Student: The target is a DUF3836 domain-containing protein from Bacteroidales, possibly a single domain of it: MKTKTLFSLLAILFFSANIFAGTPETITFTNVEQTEDGCVKEFIFCDKNTNAPLTKTTYVYDATNRMMEKATYEWMGEKGWTGVQKYKYTYNAENQPQTPTMIKWDKKSNDWAKK

The starting binder is this nanobody: QVQLVESGGGLVQAGGSLRLSCAASGITSSNYAMAWYRQDPGKQRALVARILSGGGTDYDDSVKGRFTISRDNAKNTVHLQMNSLKPEDTAVYYCNALIIDTLKNYWGQGTQVTVSS

How does it sit?

Tutor: It has no reliable placement on the target. All structures and binding outcomes here are computed, with no experiment behind them. Numbering runs sequentially along each chain, and every mutation is in the binder.

Student: What is the expected affinity change for the Leu98Val + Thr102Val + Asn105Thr mutant?

Tutor: A decrease. All three put β-branched residues in CDR3, which could restrict the loop's shape, but there are no dependable contacts to explain the loss.

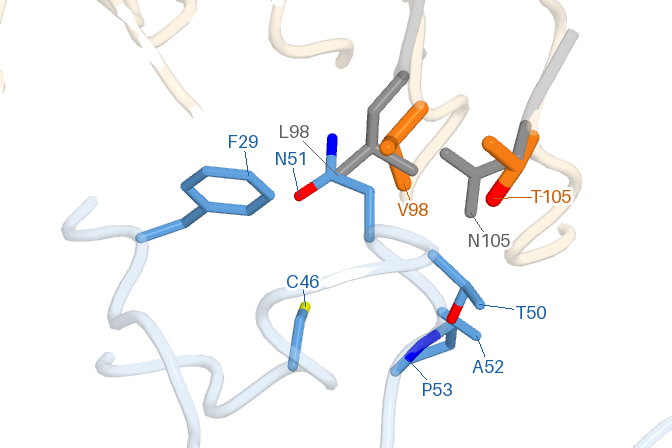
Asn105Thr and Leu98Val with target Phe29, Cys46 and Asn51, showing old side chains in gray, new ones in orange and target residues in blue. The close-ups each come from a single predicted structure, whose polar contacts are dashed; the discussion ignores those that don't recur across predictions.

Student: Give me a call on Leu52Phe + Thr57Glu: keep, cut, or indifferent?

Tutor: Cut; predicted binding worsens. CDR2 gains an aromatic ring and a negative charge, while the binder's placement stays uncertain.

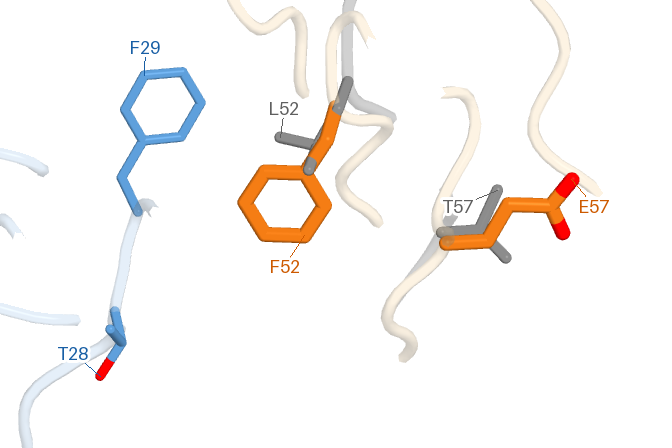
Leu52Phe and Thr57Glu with target Thr28 and Phe29.

Student: Does Ala33Asp + Ile100His + Leu103Asn weaken binding?

Tutor: Yes, it is predicted to. One nonpolar side chain in CDR1 and two in CDR3 turn polar. That may remove useful hydrophobic surface, though no trustworthy pose confirms it.

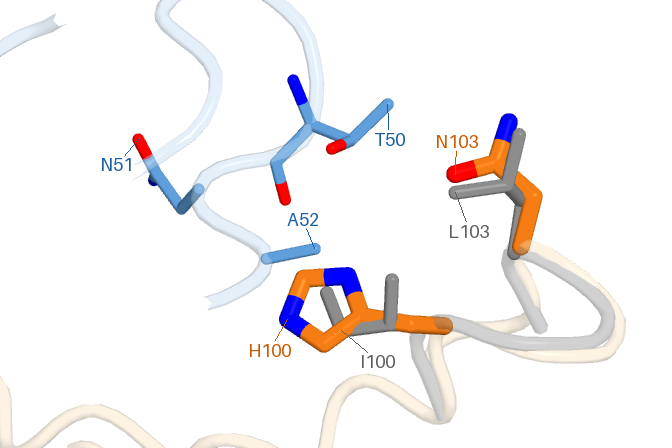
Leu103Asn and Ile100His with target Thr50, Asn51 and Ala52, the old binder overlaid on the new pose.

Student: Rate Leu98Phe + Leu103Phe + Asn105Arg: helps, hurts, or neutral?

Tutor: Hurts, by prediction. CDR3 takes on two rings and a long cationic side chain without settling on the target. Their separate effects are unknown.

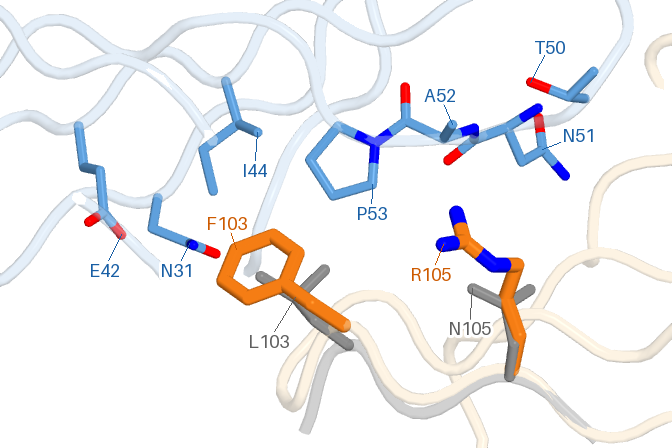
Leu103Phe and Asn105Arg with target Ile44, Asn51 and Pro53, the old binder overlaid on the new pose.

Student: How is affinity expected to change with Asn31His + Ala33Phe + Leu52Ile?

Tutor: It falls. CDR1 gets bulkier and a CDR2 side chain branches closer to the backbone, but the pose is too uncertain to say what matters.

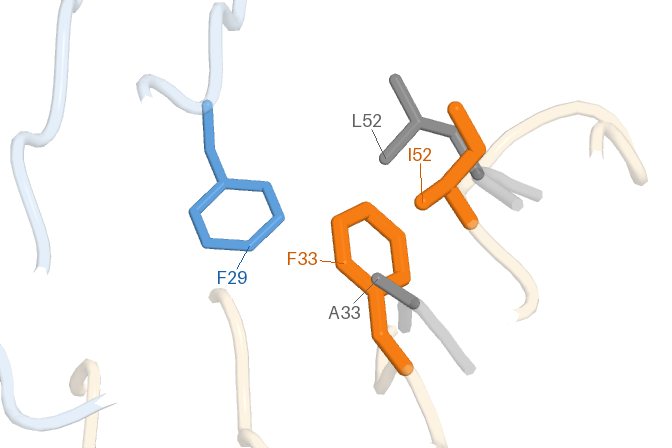
Ala33Phe and Leu52Ile with target Phe29.

Student: Your call on Asn31Tyr + Thr102Val: keep, cut, or indifferent?

Tutor: Cut; modelled binding weakens. CDR1 trades an amide for a phenol and CDR3 loses a hydroxyl, with no clear docking to interpret.

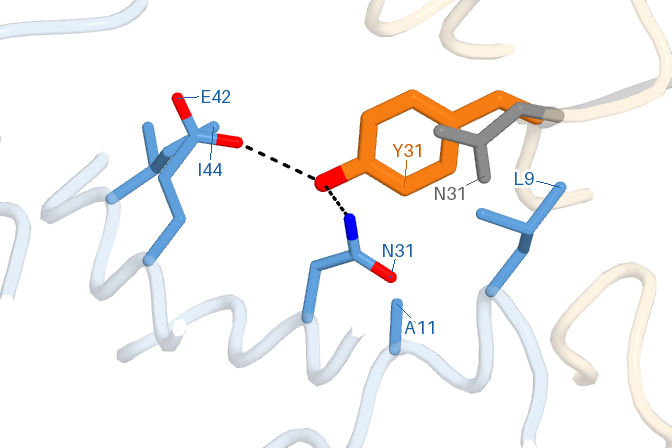
Asn31Tyr with target Asn31, Glu42 and Ile44, the old binder overlaid on the new pose.

Student: Does Asn31Thr + Thr102Trp weaken binding?

Tutor: Yes, in the prediction. The same positions now carry a small alcohol and a large indole, and placement remains unresolved.

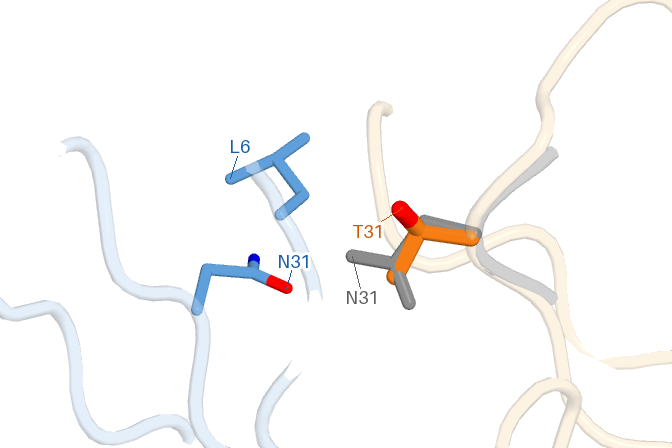
Asn31Thr with target Leu6 and Asn31, the old binder overlaid on the new pose.

Student: Rate Leu52Tyr + Asn105Arg: helps, hurts, or neutral?

Tutor: It hurts computed binding. A ring at CDR2 position 52 and arginine at CDR3 position 105 each accompany a loss again, but neither is tested alone or reliably placed.

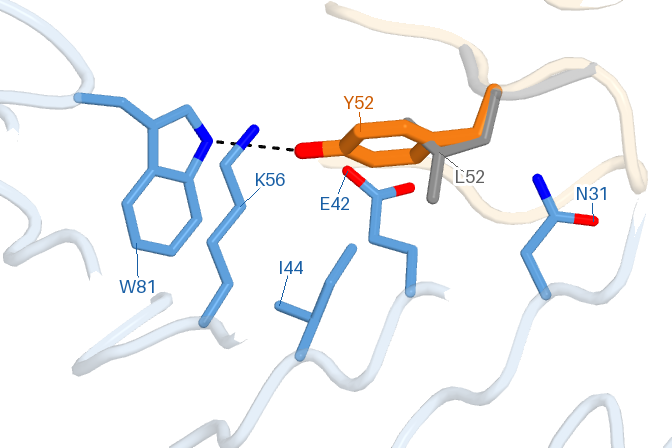
Leu52Tyr with target Glu42, Ile44 and Trp81, the old binder overlaid on the new pose.

Student: What affinity change is expected for Arg50Lys + Leu103Val + Asn105Thr?

Tutor: A decrease. Lysine keeps the CDR2 charge with less hydrogen-bonding capacity, and valine shortens a hydrophobic CDR3 side chain. No firm contacts identify the cause.

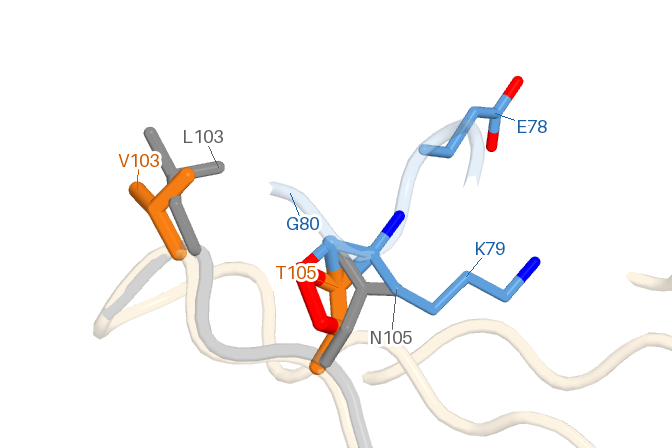
Leu103Val and Asn105Thr with target Glu78, Lys79 and Gly80, the old binder overlaid on the new pose.

Student: Keep, cut, or indifferent on Leu52Glu + Thr102Ser + Asn105Ser?

Tutor: Cut; predicted binding drops. An acid in CDR2 and two smaller side chains in CDR3 leave the binder without a definite site.

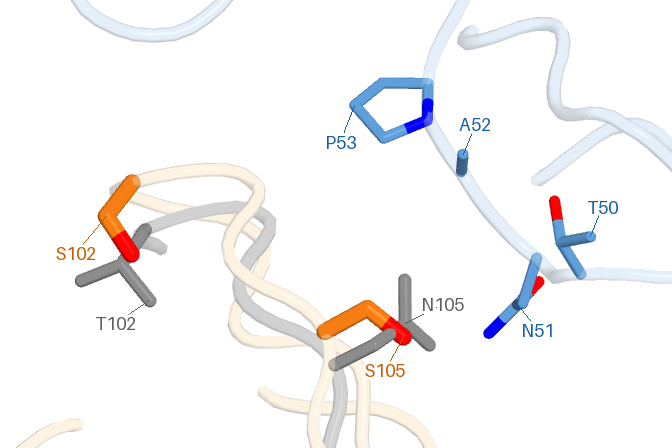
Asn105Ser and Thr102Ser with target Thr50, Asn51 and Pro53.

Student: Does Arg50Asp + Leu103Ile weaken binding?

Tutor: Yes, as modelled. It reverses a CDR2 charge and reshapes a CDR3 side chain, again without a credible pose. The starting design remains the running best.

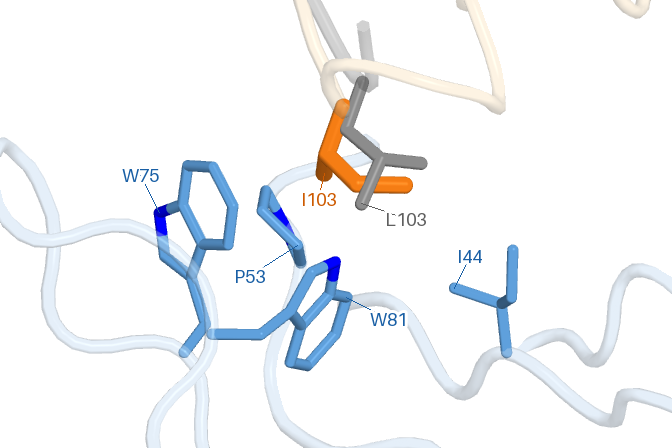
Leu103Ile with target Ile44, Pro53, Trp75 and Trp81.

Student: Rate Met34Leu + Leu52Ser + Leu98Phe: helps, hurts, or neutral?

Tutor: It helps predicted binding greatly and becomes the running best. The binder now has a credible pose, with Phe98 in CDR3 resting against target Phe29, Cys46 and Asn51. A broad ring plausibly suits that partly hydrophobic surface. Leu34 in CDR1 and Ser52 in CDR2 make no lasting target contact, but may influence loop shape.

Phe98 cannot take sole credit, since it also appears in the weaker mutant with Leu103Phe + Asn105Arg. Its companions seem to matter.

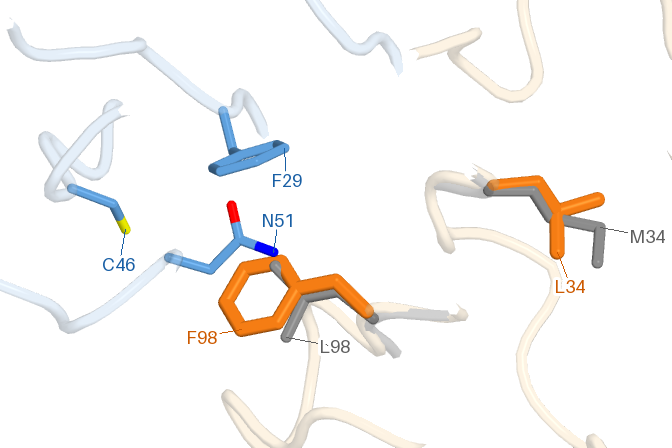
Leu98Phe and Met34Leu with target Phe29, Cys46 and Asn51, the old binder overlaid on the new pose.

Student: On that background, what is the expected affinity change for Asn31Leu + Ile100Leu + Asp101Thr?

Tutor: A decrease, so the running best stays. Binder Asn31 in CDR1 hydrogen-bonds to target Asn31 and the backbone of target Thr30. Leucine's side chain cannot, and lies against target Leu9 instead. In CDR3, Leu100 meets target Phe29 as isoleucine does, while Thr101 gives up a glancing contact with target Asn31.

Elsewhere, binder Arg45 loses its backbone hydrogen bond to target Asn49, and binder Asp58 its salt bridge to target Lys48. The lost polar contacts may explain the decline, though no mutation is isolated.

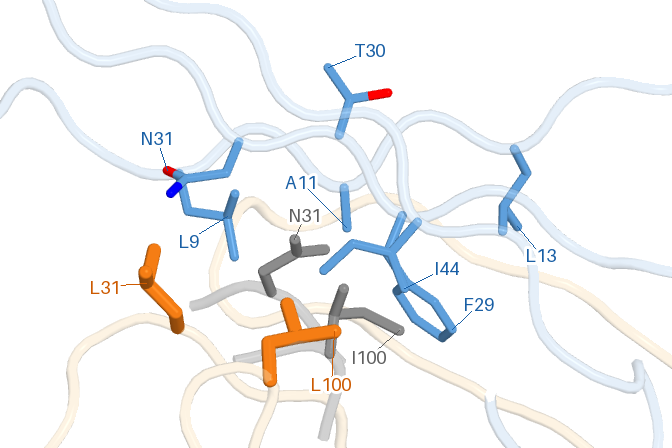
Ile100Leu and Asn31Leu with target Leu9, Phe29, Thr30 and Asn31.

Student: Give me a call on Gly56Glu + Asp58Asn: keep, cut, or indifferent?

Tutor: Indifferent; predicted binding is about flat, and neither CDR2 mutation carries forward. Position 56 has no persistent target contact either way. Neutral Asn58 gives up the salt bridge and only grazes target Ile27 and Lys48, and the backbone bond from binder Arg45 goes too.

Both interactions therefore look dispensable here, suggesting that the previous mutant's loss arises elsewhere, perhaps at binder Asn31.

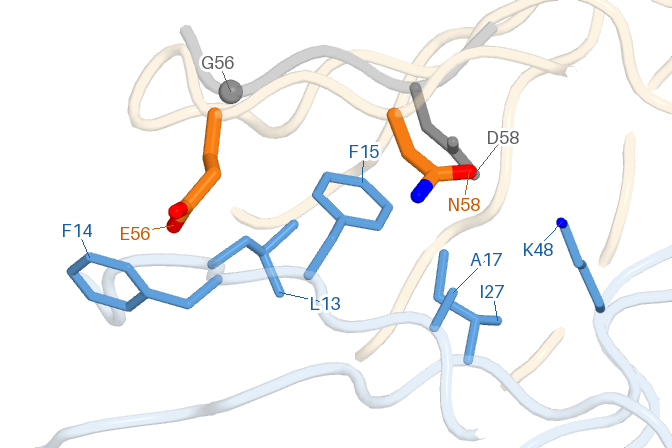
Asp58Asn and Gly56Glu with target Phe14, Ile27 and Lys48.

Student: Does Asp101Ser + Asn105Gln weaken binding?

Tutor: No, it is predicted to strengthen it, and this becomes the running best. In CDR3, Gln105 keeps asparagine's hydrogen bonds to target Asn51 and the backbone of target Thr50, and adds packing against Asn51. Its extra methylene may let the same amide fit more snugly.

Ser101 loses aspartate's faint contact with target Asn31. Removing that charge could also contribute, so the credit belongs to the pair.

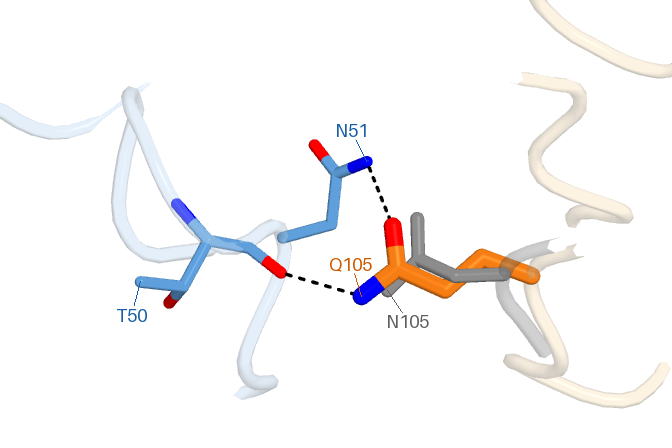
Asn105Gln with target Thr50 and Asn51.

Student: Rate Phe98Ala + Leu103Glu: helps, hurts, or neutral?

Tutor: It hurts predicted binding badly and is dropped. In the running best, Phe98 covers target Phe29, Cys46 and Asn51, while Leu103 nestles among target Ile44, Pro53, Trp75 and Trp81. The mutant no longer docks reliably. Alanine removes the ring, and glutamate would bring a charge into a hydrophobic patch; either or both could be responsible.

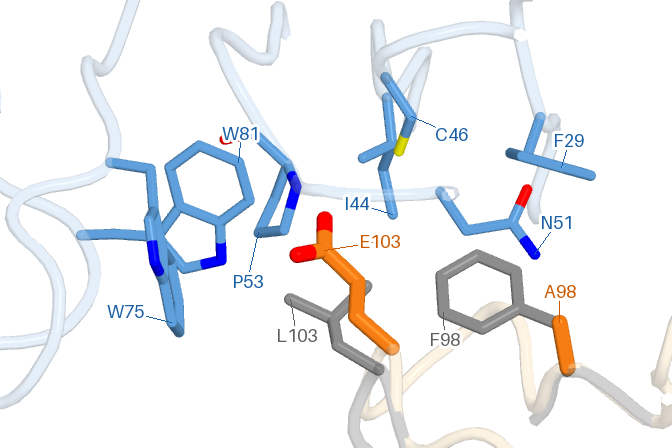
Leu103Glu and Phe98Ala with target Phe29, Ile44, Trp75 and Trp81, the mutant overlaid on the earlier pose.

Student: Which design is best overall?

Tutor: The one carrying Met34Leu + Leu52Ser + Leu98Phe + Asp101Ser + Asn105Gln. Its predicted binding is far better than the starting design's, though confidence in the interface is moderate. Its sequence is: QVQLVESGGGLVQAGGSLRLSCAASGITSSNYALAWYRQDPGKQRALVARISSGGGTDYDDSVKGRFTISRDNAKNTVHLQMNSLKPEDTAVYYCNAFIISTLKQYWGQGTQVTVSS

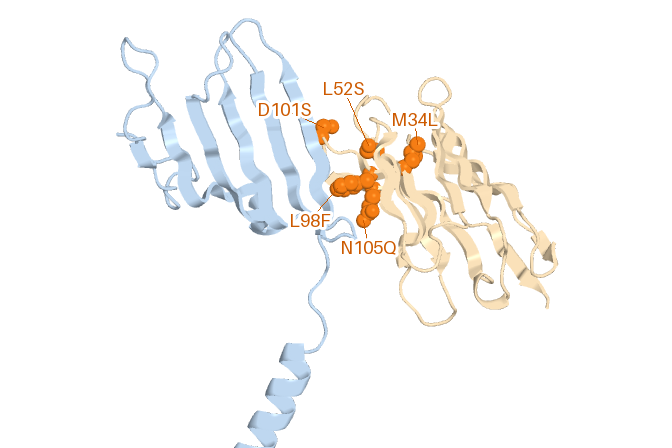
The whole final complex, with the target pale blue, the binder pale orange and side chains that differ from the start as orange spheres.

Student: What does this target want from a binder?

Tutor: The predictions favor hydrophobic CDR3 side chains against the target's strands: an aromatic at 98 and an aliphatic at 100 on target Phe29, and leucine at 103 in the patch around target Trp75 and Trp81. They also favor hydrogen-bonding amides, with binder Asn31 at target Thr30 and Asn31, and binder Gln105 at target Thr50 and Asn51.

Binder Arg50 lies against target Ile27 and Phe29 while hydrogen-bonding to target Asn51 and the Lys48 backbone. The binder's framework residues Tyr37, Arg45 and Leu47 hydrogen-bond to Asn49 in that same target loop. The salt bridge from binder Asp58 appears optional.

The predictions argue against stripping CDR3 of its hydrophobic side chains, or replacing binder Asn31, Arg50 or Leu103. Every mutant doing so fares worse, though always with other mutations alongside.